User: The target is the addiction module toxin RelE from unclassified Acidobacteriota.

Target sequence: MHVVSHKAIRIFCREHPDASNGLNRWYKVAKRATWASFVEVKQSCNTADFVAPYIVFDVGGNQYRLIAEINFRRQVLFIRSIMTHKEYGKGAWKS

Starting nanobody, numbered sequentially along the chain: EVQLVESGGGLVQPGGSLRLSCAASGFTLRYYVMSWVRQAPGKGLEWVSYIIGSRGTTNYADSVKGRFTISRDNSKNTLYLQMNSLRAEDTASYYCARRKFLTNDYDVWGQGTLVTVSS

Folding the sequences together gives this model.
């Protein structure tokens, strides 16, 4: 898929160097993929989660979460946010 | 039409248990952030618990952790809150709500169900 953008990964890895291997491995998988649905995403990334309208990926052995929007028809993946597992658990939805 | 309908509230003694239900219609519950929120008489809203997405990641307010359990039955499109070791301070109207992911906005609310913990 066309991943928008690798810059988001580079910025996050600068602040979290230990995320680099997991995120680069994820990026390689996502760039090569031709996912047509969330079912196919889950077949490639079995820990992926659908939280409408986003797809959430586990990265770096469950240490990080990558939040994406995927346009399956256009084969484009937008990286919306990358965060730690703790930040995800606390999230903006916690009041 | 998108709806949430709570049930299972009532009067219970301290130390007792209740299970609240929240029936969802018009959307697939497991694809959203679902929360329980409560309001004690004369007080503001207090977040209780949430469950996220098809994986079912959960979290709880410190005040209820270890006593309350959020769960769901995807075949019935129903959310639950099991409340154990109830205390007088748990007395509130309990609301099931759908939260927009990555925000503090709730876009669908139930009508609420009253829980009274009293001797």
């Amino acid at each position: 898929m066309h991943v928008v953008s690798h810059k988001a990964i580079r910025i996050f890895c600068r602040e979290h160097p230990d995320a680099s291997n997991g995120l680069n491995r994820w990026y390689k998988v996502a760039k090569r993929a031709t996912w047509a649905s969330f079912v196919e995403v889950k077949q490639s990334c079995n820990t992926a989660d659908f939280v409408a309208p986003y797809i959430v990926f586990d990265v770096g052995g469950n240490q990080y979460r990558l939040i994406a929007e995927i346009n399956f028809r256009r084969q484009v993946l937008f990286i919306r946010s990358i965060m730690t597992h703790k930040e995800y658990g606390k999230g903006a939805w916690k009041s | 039409e998108v709806q949430l309908v709570e049930s299972g509230g009532g009067l219970v003694q301290p130390g007792g248990s209740l299970r609240l239900s929240c029936a969802a219609s018009g959307f697939t519950l497991r694809y959203y952030v679902m929360s329980w929120v409560r309001q004690a008489p004369g007080k503001g809203l207090e977040w209780v618990s949430y469950i996220i997405g098809s994986r079912g990641t959960t979290n709880y307010a410190d005040s209820v952790k270890g006593r309350f359990t959020i769960s769901r039955d995807n075949s019935k499109n129903t959310l639950y809150l099991q409340m154990n070791s109830l205390r007088a301070e748990d007395t509130a109207s309990y609301y099931c709500a759908r939260r927009k992911f990555l925000t503090n906005d709730y876009d669908v609310w139930g009508q609420g169900t009253l829980v009274t913990v009293s001797s």

Model: All structures and changes in binding here are computed, not measured.

User: What does Y106H do to the nanobody?

Model: It comes out about level in the prediction, so the starting design remains the template. The binder's Tyr106, in CDR3, only grazes the target's Trp93, and histidine makes no stable contact, so little seems to be at stake.

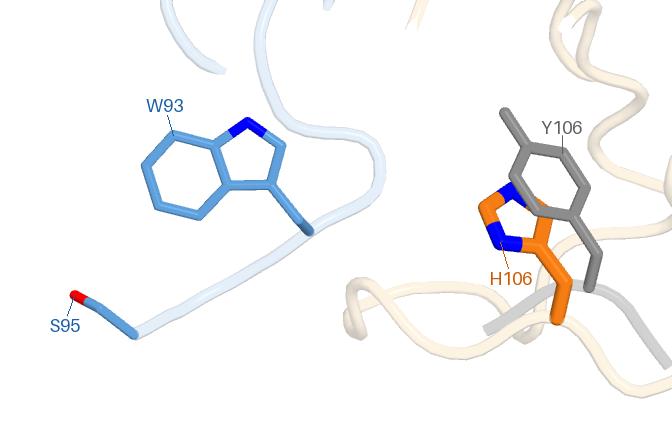
Y106H near target Trp93 and Ser95, with the old side chain gray, the new one orange and target residues blue. Each close-up shows one of several predicted models, with close polar atoms joined by dashes; the description keeps to bonds found in a majority of the models.

User: And S54D+R99M+T103W?

Model: This is inferior by the score and is dropped. With no reliable pose, only the old contacts offer clues. The binder's Ser54, in CDR2, hydrogen-bonds to target Asp49, while its Arg99 rests on target Trp93 and its Thr103 hardly touches anything. Aspartate facing aspartate could repel, though the swaps cannot be separated.

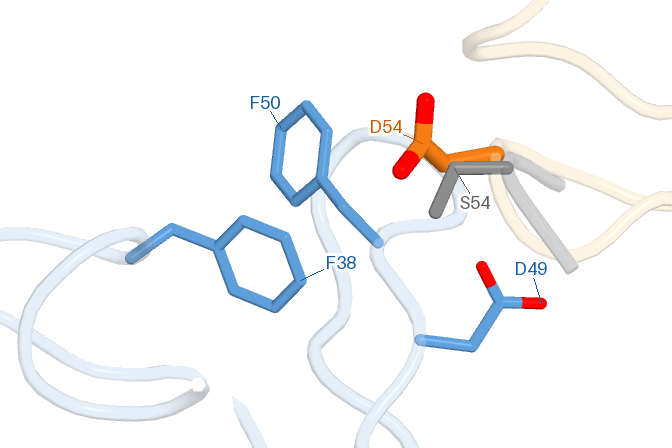
S54D with target Phe38, Asp49 and Phe50.

User: What about Y50G?

Model: It comes out ahead in the prediction and becomes the template. The binder's Tyr50, in CDR2, hydrogen-bonds to the backbone of target Gly89 and lies against Trp93. Glycine gives up both contacts, but the binder's Arg99 gains a hydrogen bond to the backbone of target Gly91. Removing the ring may let this stretch of the target settle more comfortably.

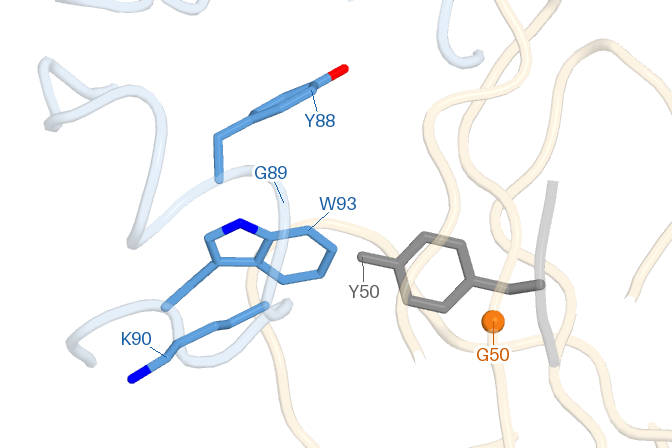
Y50G with target Tyr88, Gly89, Lys90 and Trp93.

User: How does R30G+R99L+L102G fare?

Model: It falls far behind in the prediction, and no dependable pose emerges. The template's Arg30 merely brushes target Phe50, but its Arg99 engages Gly91 and Trp93, and its Leu102 sits against Tyr54 and Ile67. Leucine's side chain cannot hydrogen-bond and glycine offers no hydrophobic bulk, so either CDR3 swap could contribute.

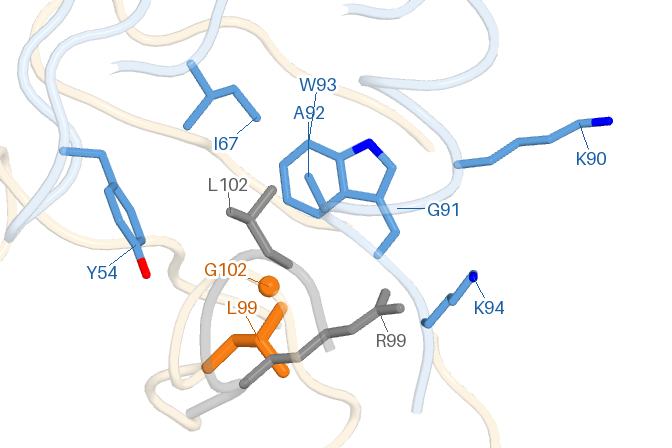
R99L+L102G with target Tyr54, Ile67, Gly91 and Trp93.

User: What happens with K100N+F101P+T103H?

Model: By the score it is far inferior. The binder's Phe101 nestles among target Val51, Tyr54, Val56, Ile67, Tyr88 and Trp93, whereas proline reaches only Val51 and Tyr54. Binder positions 100 and 103 make little contact before or after. Hydrogen bonds appear elsewhere, but probably cannot make up for an underfilled hydrophobic patch.

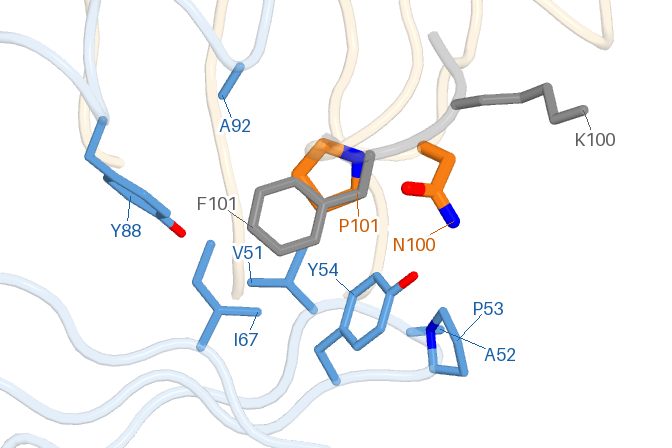
F101P+K100N with target Val51, Tyr54, Ile67 and Tyr88.

User: And Y31I+R55H+F101L?

Model: The prediction puts it far behind, without a trustworthy pose. The binder's Tyr31, in CDR1, leans on target Phe50 and shares a backbone hydrogen bond with Ala52. Its Arg55, in CDR2, contacts target Thr47 and Asp49 and forms a salt bridge with Asp58, which the shorter, mostly neutral histidine is unlikely to keep. Its Phe101 also shrinks, so no single swap can be blamed.

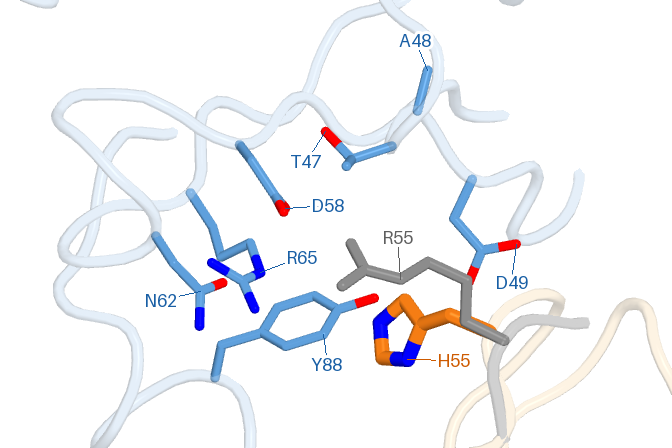
R55H, laid onto the template's pose, with target Thr47, Asp49, Asp58 and Arg65.

User: What does R30Y do alone?

Model: It is inferior by the score, so the template stays. Tyrosine loses the faint touch that the binder's Arg30, in CDR1, has with target Phe50. Elsewhere, hydrogen bonds form to the backbones of target Phe50 and Ala92, while packing against Gly89 and Tyr54 disappears. These contacts do not clearly explain the result.

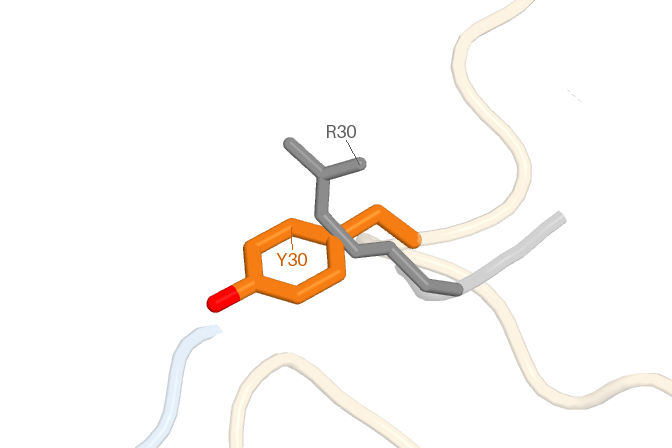
R30Y, with no target residue close enough to be drawn.

User: How about G53N+N59D+R99S?

Model: That comes out far behind in the prediction, with its pose unresolved. The binder's Gly53 lies beside target Asp49, Phe50 and Val51, where a side chain may not fit. Its Asn59 hydrogen-bonds to the backbone of target Gly89, and aspartate cannot donate such a bond. Serine probably also lacks Arg99's reach. Any of these could matter.

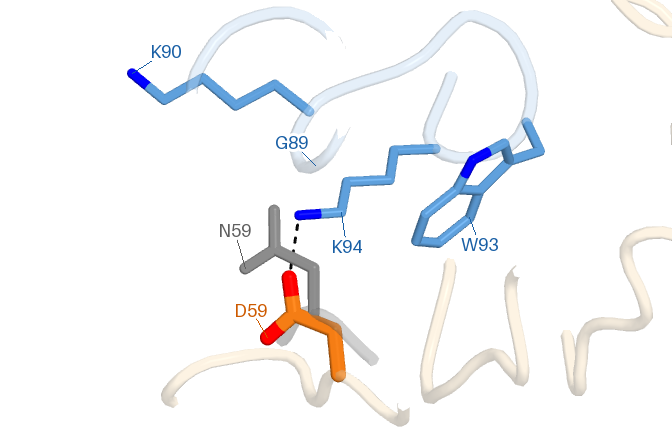
N59D with target Gly89, Lys90, Trp93 and Lys94.

User: What about R55G?

Model: This single swap is far inferior by the score and leaves no credible pose. Glycine removes the binder side chain that lies along target Thr47 and Asp49 and pairs with Asp58. Arginine's length and positive charge appear to suit this acidic spot, despite the like charge of target Arg65 nearby.

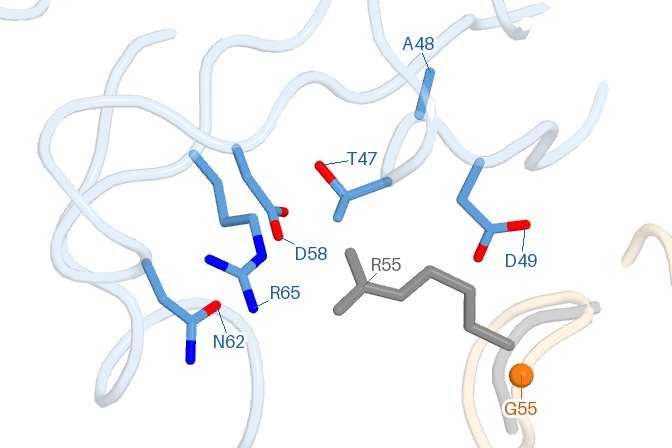
R55G, laid onto the template's pose, with target Thr47, Asp49, Asp58 and Arg65.

User: And Y31N+R99K+F101I?

Model: It comes out behind in the prediction and is set aside. The binder's Asn31 keeps tyrosine's contacts with target Phe50 and Ala52. Its Lys99 still rests on target Trp93, bonding to the backbones of Ala92 and Lys94 instead of Gly91. Its Ile101 retains target Val51, Tyr54 and Ile67 but loses Val56, Tyr88 and Trp93. That thinner packing is a plausible cause, though not an isolated one.

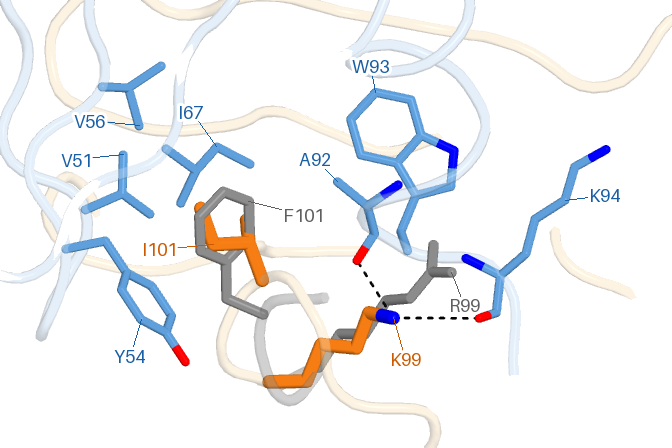
F101I+R99K with target Val51, Tyr54, Val56, Ile67, Ala92 and Trp93.

User: Where does Y31I+S54P+L102K land?

Model: Far behind in the prediction, and its placement is uncertain. Proline lacks both the hydroxyl and the backbone NH that the binder's Ser54 can offer target Asp49. Lysine brings a charge where the binder's Leu102 meets the hydrophobic side chains of target Tyr54 and Ile67. Both look unfavorable, and losing the binder's Tyr31 ring may add to the cost.

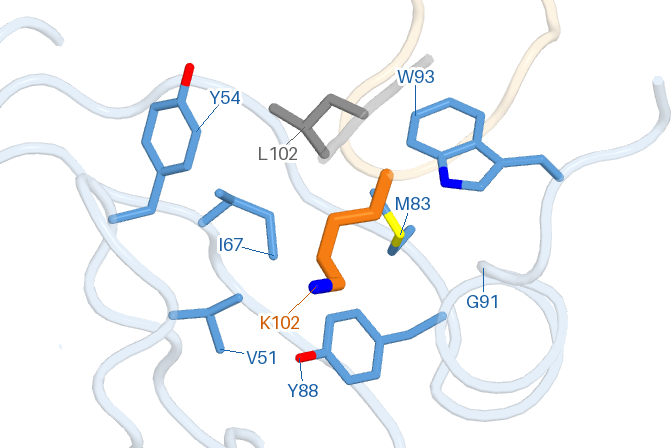
L102K with target Tyr54, Ile67, Met83 and Tyr88.

User: What does R30K change?

Model: It is roughly even by the score, and the template is kept. Lysine skims target Phe50 just as arginine does, preserving a long, positive side chain at the binder's edge.

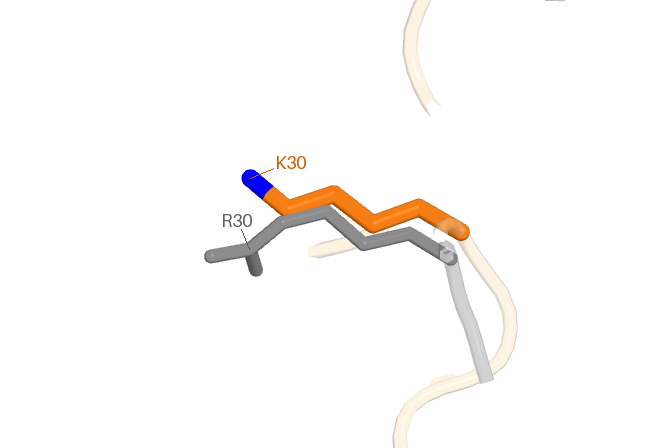
R30K, with no target residue near enough to show.

User: How does Y32L+R55F+N59H do?

Model: The score rates it far inferior, and there is no firm pose. In the template, Tyr32 lies against target Ala52 and Asn59 bonds to target Gly89. Phenylalanine cannot reproduce the salt bridge from the binder's Arg55 to target Asp58. That fits the result for R55G, although the other swaps may share the blame.

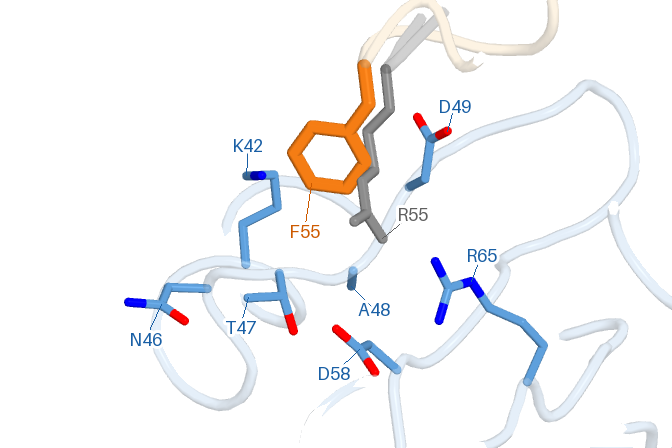
R55F with target Thr47, Asp49, Asp58 and Arg65.

User: And I52L+G53R+S54T?

Model: It ends up far behind in the prediction, with no convincing pose. These neighbors form a CDR2 segment close against the target: Ile52 touches target Val51 and Tyr88, and Ser54 bonds to target Asp49. Arginine in place of the glycine between them may crowd the interface, and even the two conservative swaps alter its shape.

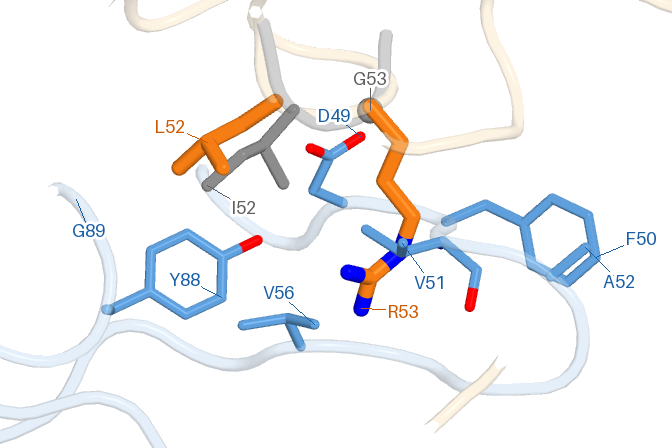
G53R+I52L, laid onto the template's pose, with target Asp49, Phe50, Val51 and Tyr88.

User: What about F101L+L102F+N104S?

Model: It is far superior by the score and becomes the template. The pose shifts. The binder's Leu101 keeps target Val51, Tyr54 and Tyr88, gives up Val56, Ile67 and Trp93, and adds Ala92 and a backbone hydrogen bond with Ala52. Its Phe102 holds leucine's contacts with target Tyr54 and Ile67 and extends to Met83, Tyr88, Gly91 and Ala92.

The binder's Lys100 now rests on target Ala52 and Pro53, and its Arg99 switches its bond from Gly91 to Ala92, while its position 104 stays peripheral. Moving the ring one place along seems to let CDR3 cover the hydrophobic patch better, but no swap can take the credit alone.

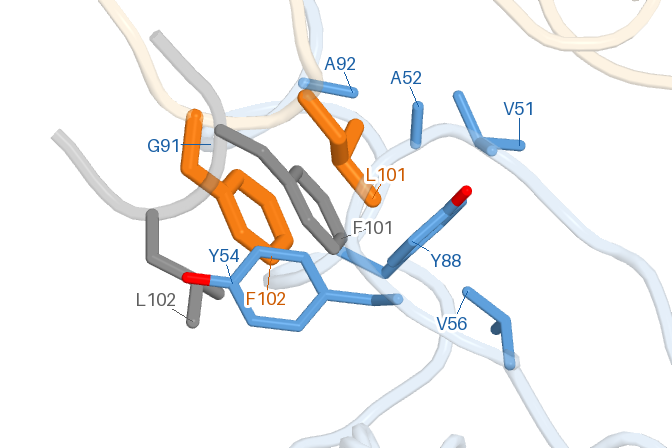
F101L+L102F with target Val51, Ala52, Tyr54, Tyr88, Gly91 and Ala92.

User: What does L101E do?

Model: It comes out far behind in the prediction. Glutamate abandons leucine's packing and the backbone bond with target Ala52, forming a salt bridge with target Lys94 instead. The pose moves, and the binder's Ser54 loses a hydrogen bond to target Asp49. The hydrophobic patch probably excludes the charge, and the new ion pair does not compensate.

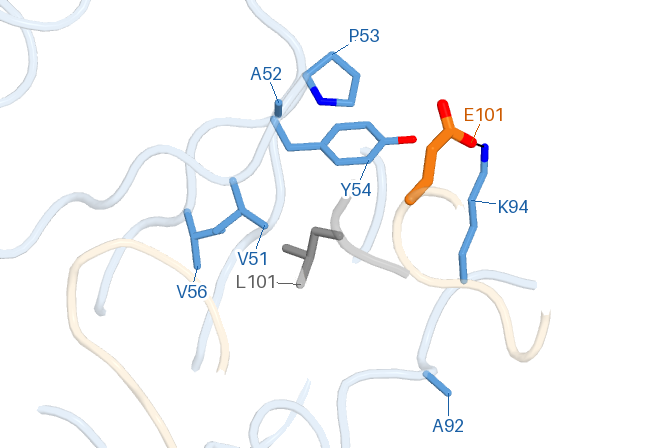
L101E with target Val51, Ala52, Tyr54 and Lys94.

User: And Y32D+L101V+S104V?

Model: By the score it is far inferior, with no reliable pose. Aspartate puts a charge where the binder's Tyr32 meets target Ala52, and valine may be too short to match Leu101's reach. The binder's Ser104 only grazes target Ser95, making that swap a less likely cause.

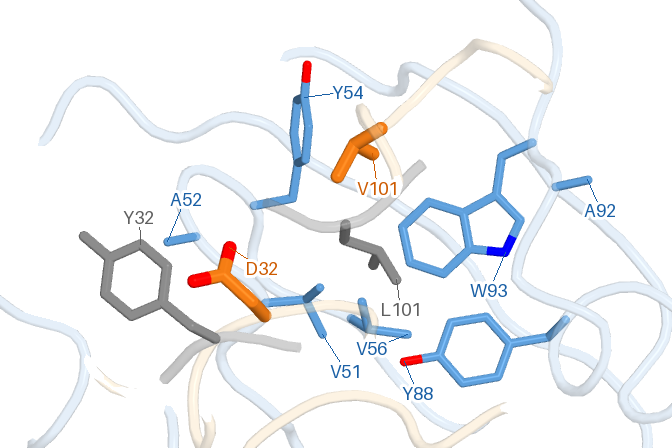
L101V+Y32D with target Val51, Ala52, Tyr54, Tyr88 and Ala92.

User: Which design is best overall?

Model: The one carrying Y50G+F101L+L102F+N104S. It comes out far ahead of the start in the prediction, and its interface is modelled with confidence.

Its sequence: EVQLVESGGGLVQPGGSLRLSCAASGFTLRYYVMSWVRQAPGKGLEWVSGIIGSRGTTNYADSVKGRFTISRDNSKNTLYLQMNSLRAEDTASYYCARRKLFTSDYDVWGQGTLVTVSS

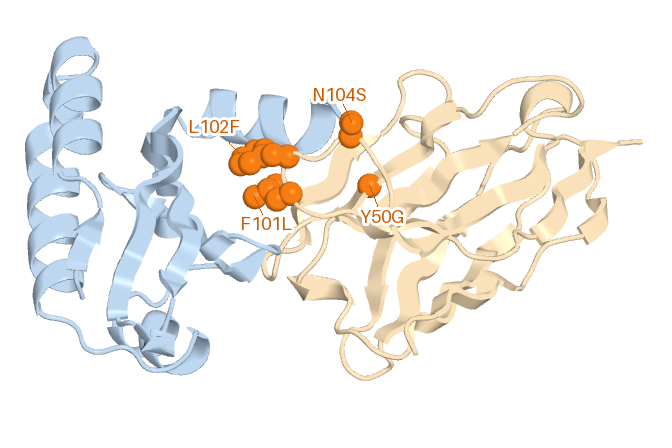
The whole final complex, with the target pale blue, the binder pale orange and side chains that differ from the start as orange spheres.

User: What does this target want from a binder?

Model: The predictions favor hydrophobic CDR3 side chains over target Val51, Tyr54, Ile67, Met83 and Tyr88, best supplied here by Leu101 and Phe102 together. In CDR2, they favor Arg55 pairing with target Asp58, Ser54 bonding to target Asp49, and glycine over tyrosine at binder position 50.

Around this core, the binder's Tyr31 and Tyr32 meet target Phe50 and Ala52, its Trp47, Ile52 and Asn59 lie against target Trp93, and its Arg99 bonds to the target backbone. Lysine at binder position 30 and histidine at 106 appear tolerated.

The predictions disfavor removing the binder's Arg55, a charge at its position 101 and tyrosine at 30. Less certainly, since those swaps come in groups, they argue against proline or valine at 101, glycine or lysine at 102, and bulk at 53.